Minibinder design against a Bacteroidota/Chlorobiota antitoxin

The target was an antitoxin from the Bacteroidota/Chlorobiota group, or possibly one domain of it.

Target sequence: MIAANYSEFRAGLKKYLDHVEEDNETLVIKRKSGKGTVLISLEEYNSIMETLHLLNSRKNADRLYESIEQMKSGKTHKPNPEQLK

Starting binder, 92 residues: SIYMGVLAMVAADIPDLREKAGKLELSKKQRKDYDKKMNALLKKYAKAVRMVANPNTSDDDIDEIIQEIMLLVEQIWDILNEVEAEARAANS

Here is the predicted structure of the unmutated complex.
């Protein structure tokens, strides 16, 4: 993680953006408004979103599989999460 | 591209700048300077968006115009923060 104020970010714009894209660094910028802005690469953003999607799918698949097994046998059975990919 | 992310950050500053300017009493000279810089900012922002969308635009040209845009944003904040500081000192 790299932090910069607005003036530092502007003066070294290319350098900071290269860190974000080439090194997948998270850049936190303190704006003149006092608000913070986070810059991450599109690659890092997509990776985060894919991980969130996989977590949601695994939870839903686990719940569905458990419901199906309960209906078929009247017993509880935990599905193997590795089948969900 | 990452340049579009930087431009989005700049775009988010514009309503904040206008809101702060609307809350402050700018002198005629300060208003003229603010208006001049805001107009330049909006023109350069529109140009930068077109440059980033054009695959033939070099990264060096995009870097340069974004630095110019960011400097204008900084200068406008400096105007408004100075006016605010003057108003607070007068009320002390």
């Amino acid at each position: 993680m790299i932090a910069a104020n607005y003036s530092e970010f502007r003066a070294g714009l290319k350098k900071y953006l290269d860190h974000v894209e080439e090194d997948n660094e998270t850049l936190v910028i303190k704006r003149k408004s006092g608000k913070g802005t986070v810059l991450i690469s599109l690659e890092e953003y997509n990776s985060i979103m894919e991980t969130l999607h996989l977590l949601n799918s695994r939870k839903n698949a686990d719940r569905l599989y458990e419901s199906i097994e309960q209906m078929k046998s009247g017993k509880t059975h935990k599905p193997n999460p590795e089948q969900l990919k | 591209s990452i340049y579009m992310g930087v431009l989005a950050m700049v775009a988010a500053d514009i309503p904040d700048l206008r809101e702060k300017a609307g809350k402050l009493e700018l002198s005629k000279k300060q208003r003229k300077d603010y208006d001049k810089k805001m107009n330049a900012l909006l023109k350069k922002y529109a140009k930068a968006v077109r440059m980033v969308a054009n695959p033939n635009t070099s990264d060096d040209d995009i870097d340069e115009i974004i630095q110019e845009i960011m400097l204008l944003v900084e200068q406008i904040w400096d105007i408004l923060n100075e006016v605010e500081a003057e108003a607070r000192a007068a009320n002390s």

The target's site combined a helical stretch from Tyr6 to Glu21 with a strand and loop region that included Ile29, Arg31, Lys32, Ser33 and Lys35. It offered hydrophobic side chains alongside several positive charges, and the binder met it with helices 1 and 3. All structures and binding changes described here came from computation, with none measured. Each candidate carried binder mutations made on the current lead, initially the starting design, and was compared with that lead.

Candidate 1. D16Q with E74L came out far behind in the prediction. In the lead, Asp16 on helix 1 formed a salt bridge with target Lys35, while Glu74 on helix 3 paired with target Arg10 and Lys32 and hydrogen-bonded to Ser7. The candidate could not be placed reliably on the target. Removing acids that faced basic residues was a plausible cause, though their separate effects were unknown.

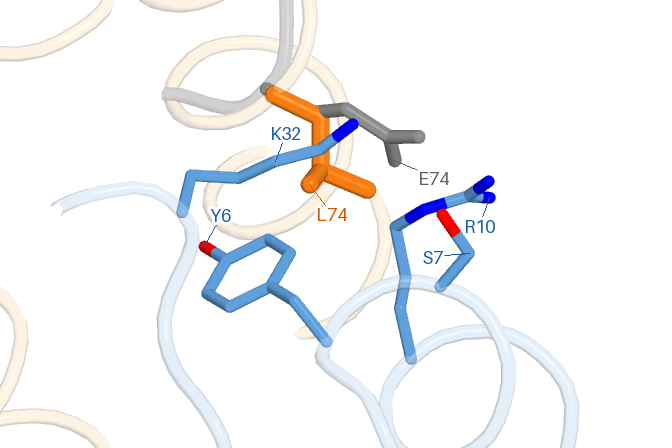
E74L laid onto the lead's pose near target Tyr6, Ser7, Arg10 and Lys32, with the old side chain gray, the new one orange and target residues blue. These views use one predicted model apiece and draw its polar contacts as dashes; the description keeps to bonds found in a majority of the models.

Candidate 2. Q67E and V83A, both on helix 3, left predicted affinity about the same. Glutamate, similar in shape to glutamine, kept position 67 against target Leu13, and position 83 had no lasting target contact in either form. Binder Val6 lost its contact with target Leu17. The lead was retained.

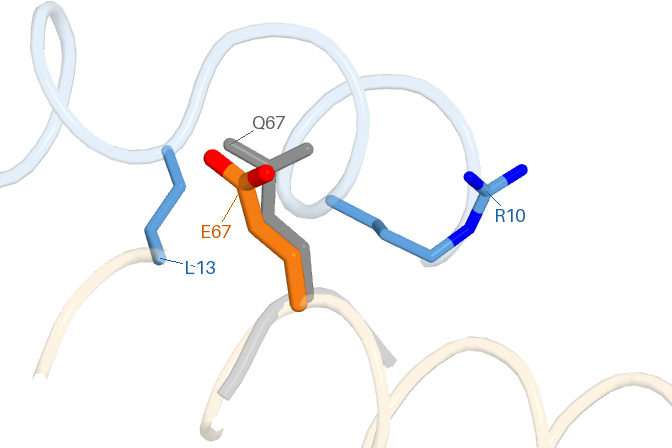
Q67E with target Arg10 and Leu13.

Candidate 3. A large predicted loss followed M70Q and D78F on helix 3. Met70 had nestled against target Tyr6, Phe9 and Arg10, with a backbone hydrogen bond to Tyr6, whereas Asp78 only grazed target Lys32. No dependable binding mode emerged. A polar amide may have suited the aromatic patch less well than methionine, but the new phenylalanine could also have contributed.

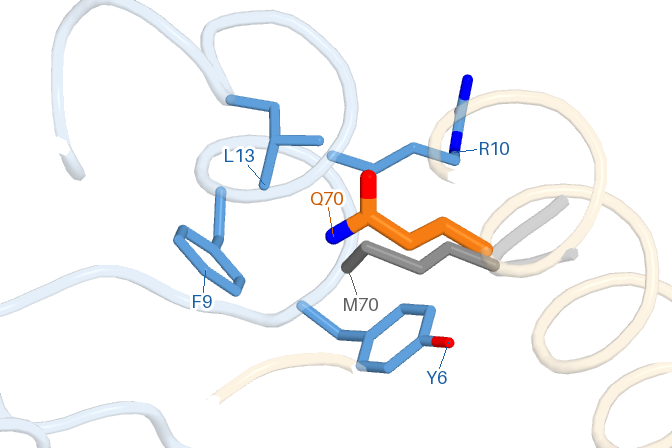
M70Q overlaid on the lead's pose, with target Tyr6, Phe9, Arg10 and Leu13.

Candidate 4. D63V plus N81K was computed to be favorable and became the current lead. On helix 3, Asp63 had only skimmed target Leu13 and Lys14, but valine settled against both, plausibly because it suited leucine and the hydrocarbon part of lysine. Lys81 brushed target Lys32, where asparagine had made no lasting contact. Binder Gln67 also gained packing against target Arg10 and a hydrogen bond to its backbone. Neither mutation was tested alone.

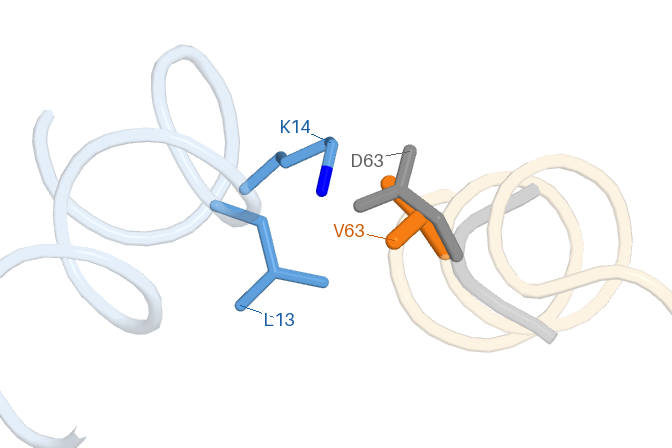
D63V beside target Leu13 and Lys14.

Candidate 5. Together, V6K, M9E, Q67E and E74H were expected to reduce affinity sharply. On helix 1, Val6 had rested against target Phe9 and Leu17, and Met9 against target Phe9, Arg31 and Thr37, so both mutations put charges into largely nonpolar contacts. On helix 3, glutamate could not donate Gln67's hydrogen bond, and histidine lacked Glu74's negative charge. The complex was too uncertain to show which mattered most.

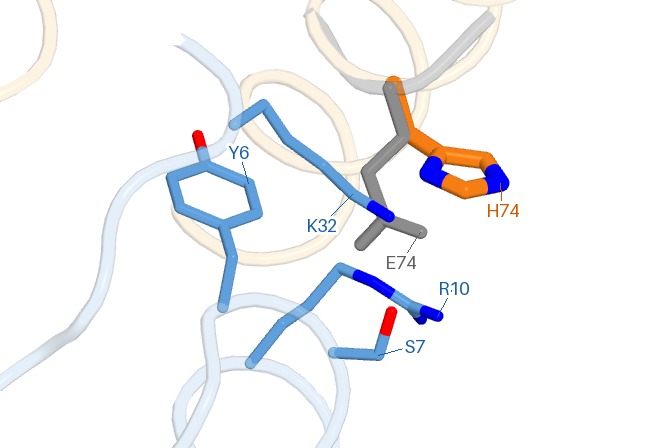
E74H superimposed on the lead's pose, near target Tyr6, Ser7, Arg10 and Lys32.

Candidate 6. The pair V6I and L71Q was computed to be strongly unfavorable. Isoleucine added just one carbon where Val6 met target Phe9 and Leu17, and glutamine replaced the helix 3 leucine lying along target Arg10. A tight fit at position 6 or lost nonpolar packing at 71 might have been responsible. With no trustworthy arrangement of the complex, the contacts left so large an effect unexplained.

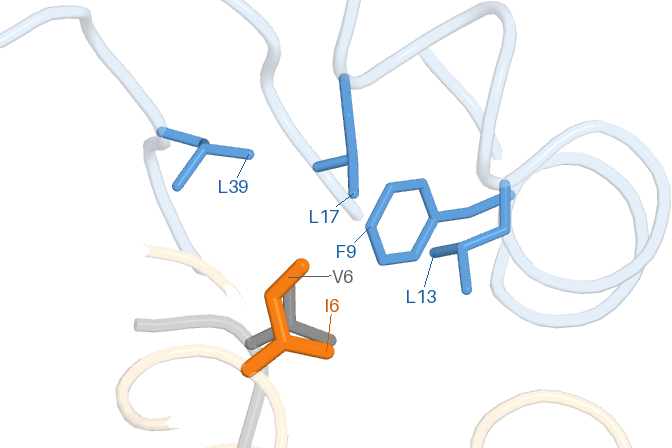
V6I laid onto the lead's pose among target Phe9, Leu13, Leu17 and Leu39.

Candidate 7. Y3F with E74L fell well behind the lead in the prediction. Phenylalanine kept the ring of helix 1's Tyr3, which had touched target Leu17, and dropped only the hydroxyl. Leucine could reproduce neither Glu74's salt bridge to target Arg10 nor its hydrogen bond to Ser7. The binder found no convincing position, and E74L, shared with candidate 1, was the likelier cause.

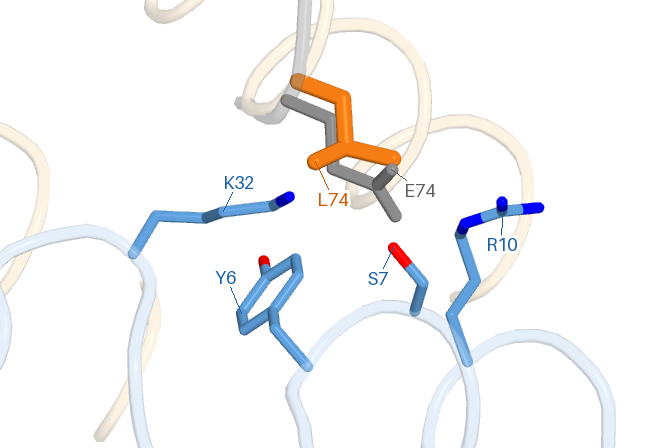
E74L overlaid on the lead's pose, facing target Tyr6, Ser7, Arg10 and Lys32.

Candidate 8. For D16N and E74A, the predicted loss was large. Asparagine kept Asp16's shape without the charge that paired with target Lys35, and alanine was too short and nonpolar to replace Glu74 at target Ser7 and Arg10. The binding mode was again unresolved. With a small residue at 74 faring like leucine, missing charge seemed a better common explanation than crowding.

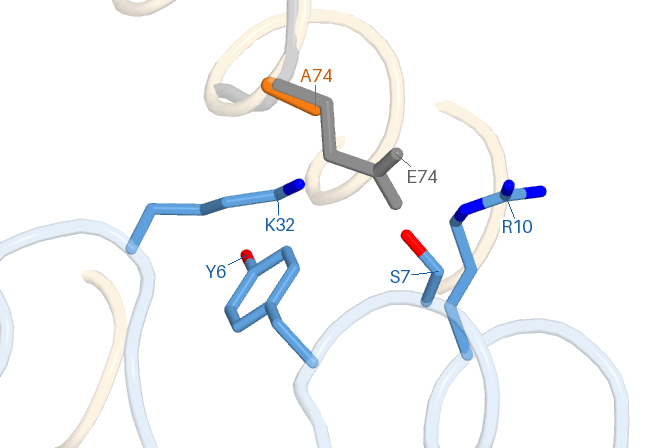
E74A set onto the lead's pose, with target Tyr6, Ser7, Arg10 and Lys32.

Candidate 9. Q67L combined with E74L was expected to reduce affinity greatly. Both helix 3 residues had made polar contacts with target Arg10, Gln67 to its backbone and Glu74 to its charged tip. Leucine at 67 might have suited nearby target Leu13, but neither new side chain could hydrogen-bond, and no credible complex was obtained.

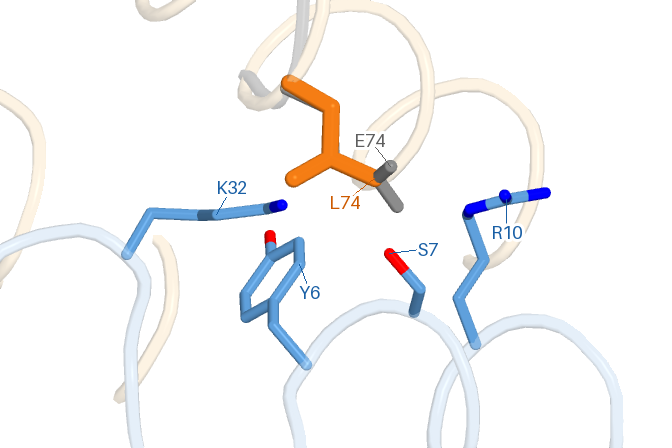
E74L placed on the lead's pose beside target Tyr6, Ser7, Arg10 and Lys32.

Candidate 10. M70Y and E74I came out far behind in the prediction. A rigid ring replaced the flexible Met70 against target Tyr6, Phe9 and Arg10, and isoleucine removed the acid facing Arg10. The binder's placement became uncertain. Tyrosine may have fitted poorly, but it could not be judged apart from the loss of Glu74.

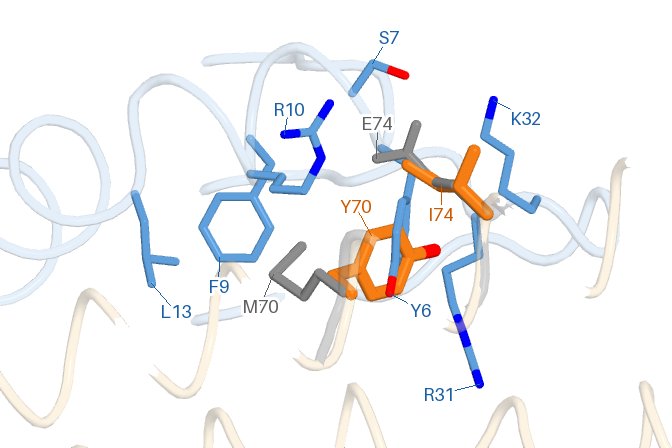
M70Y and E74I laid onto the lead's pose, with target residues including Tyr6, Phe9, Arg10 and Lys32.

Candidate 11. V10L with I66F gave a predicted gain, and both were carried forward. Leu10 on helix 1 grazed target Tyr6, as valine had, and Phe66 on helix 3 lay against target Leu13, like isoleucine. Binder Met9 gained packing with target Tyr6 and Ile29, and a backbone hydrogen bond to target Arg31 passed from Met9 to Ala12. Binder Ile2 lost target Leu17, and binder Val6 lost target Phe9. The larger side chains may have reseated helix 1, though their shares could not be separated.

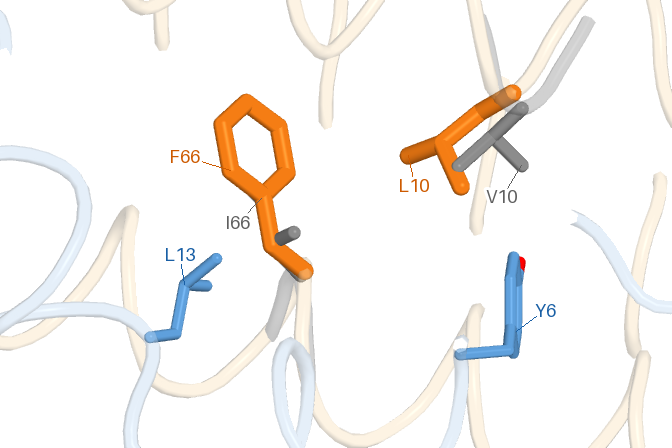
I66F and V10L with target Tyr6 and Leu13.

Candidate 12. The set V6Y, M9Y, D16E and L71Q was computed to be highly unfavorable. Tyrosines may have crowded Val6's place by target Leu17 and Met9's among target Tyr6, Phe9, Ile29, Arg31 and Thr37. Asp16 by then bridged target Arg31 and Lys35 and hydrogen-bonded to Ser33, a network that the longer glutamate might have strained. L71Q again removed the leucine beside target Arg10. No reliable complex was available to distinguish these possibilities.

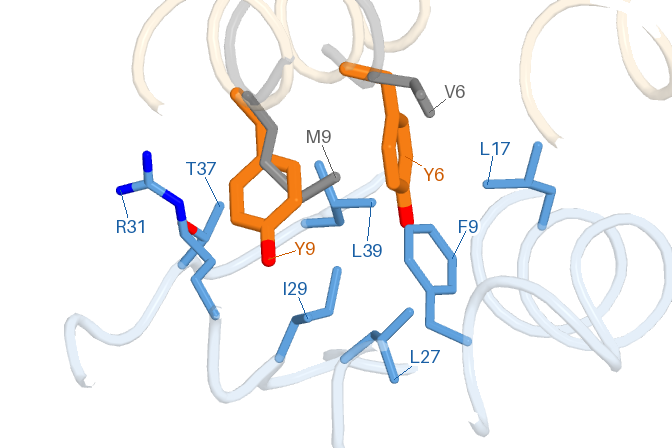
M9Y and V6Y overlaid on the lead's pose, with target residues including Phe9, Leu17, Ile29, Arg31 and Thr37.

Candidate 13. A steep predicted loss accompanied D16E, D60A, M70I and E74W. Asp60 on helix 3 had made only glancing contact with target Lys14. The other mutations lengthened the acid at target Arg31 and Lys35, put a branched residue against target Tyr6 and Phe9, and replaced the charged partner of target Arg10 with a bulky ring. Any of them might have accounted for the poorly defined binding mode.

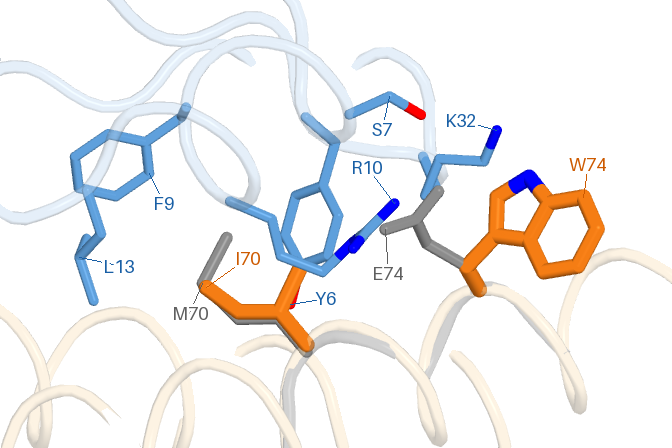
E74W and M70I superimposed on the lead's pose, near target Tyr6, Ser7, Phe9, Arg10, Leu13 and Lys32.

Candidate 14. V83A and E84D were computed to be roughly neutral, and the lead stood. Both positions lay late in helix 3 and had no persistent target contact before or after, which probably explained why shorter side chains were tolerated.

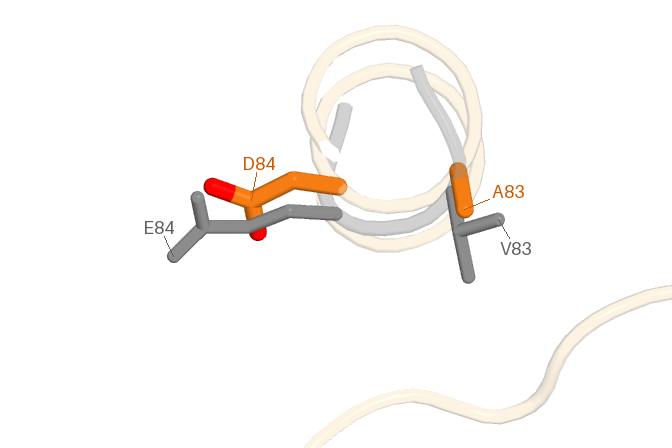
V83A and E84D, with no target residue near enough to draw.

Candidate 15. With D13Y and V73Y, affinity was expected to drop markedly. Asp13 on helix 1 had hydrogen-bonded to target Tyr6 and formed a salt bridge with Arg31, while Val73 on helix 3 touched the same tyrosine. The complex could no longer be modelled with confidence. Losing the charge pair and crowding target Tyr6 with rings were both reasonable explanations.

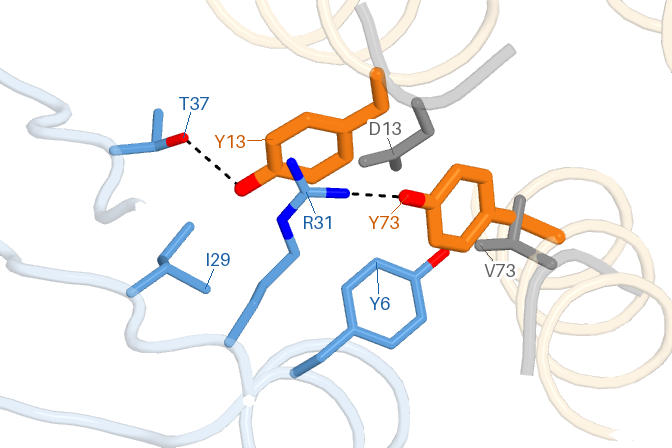
D13Y and V73Y laid onto the lead's pose, with target Tyr6, Ile29, Arg31 and Thr37.

Candidate 16. P15A, L17I, D33S and A40S came out ahead in the prediction and were kept. None of these binder positions, 15 and 17 on helix 1 or 33 and 40 on helix 2, had a lasting target contact before or after. Binder Ala12 even lost its backbone hydrogen bond to target Arg31, so the contacts did not explain the gain. Replacing proline may have steadied helix 1, but that mutation was not isolated.

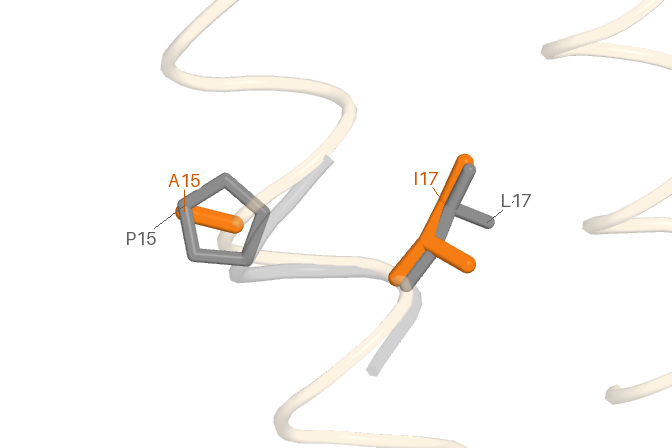
P15A and L17I, with no target residue close enough to show.

Candidate 16 was the best design overall, carrying V10L, P15A, L17I, D33S, A40S, D63V, I66F and N81K. It came out far ahead of the start in the prediction, with a confidently modelled interface.

Final sequence: SIYMGVLAMLAADIADIREKAGKLELSKKQRKSYDKKMNSLLKKYAKAVRMVANPNTSDDDIVEIFQEIMLLVEQIWDILKEVEAEARAANS

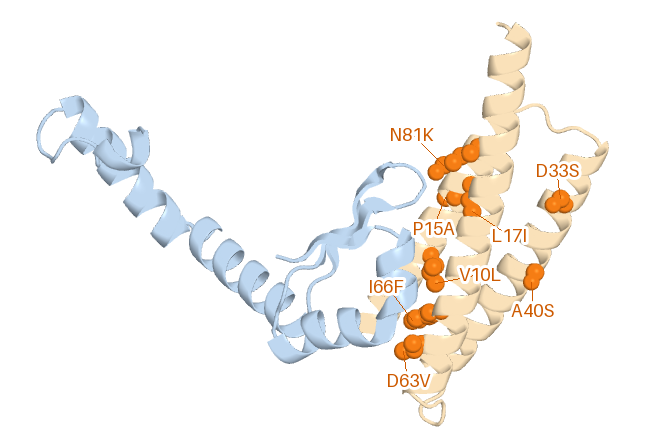
The final complex, with the target pale blue, the binder pale orange and side chains that differ from the start as orange spheres.

The predictions favored binder acids facing the target's basic residues: Glu74 at Arg10, Asp13 at Arg31, and Asp16 at Arg31 and Lys35. Every candidate that replaced one fell far behind, even those that kept an acid at 16, although other mutations were always present. Binder Lys81 ended up near the like charge of target Lys32, so it was not a feature to copy on this evidence.

The favored packing used flexible methionines at binder positions 9 and 70 against target Tyr6 and Phe9, with Val73 beside Tyr6 and Leu71 along Arg10. Nonpolar Val63 and Phe66 covered target Leu13, and Gln67 supplied a hydrogen bond to the target backbone. At the edges, binder Ile2, Tyr3 and Val6 covered target Leu17, Val20 and Glu21, while Trp77 lay against target Lys32 and Ser33. On the computed evidence, the changes to avoid were removing the paired acids, putting polar groups at 6, 9, 70 or 71, and introducing bulky rings at 6, 9, 13, 70, 73 or 74.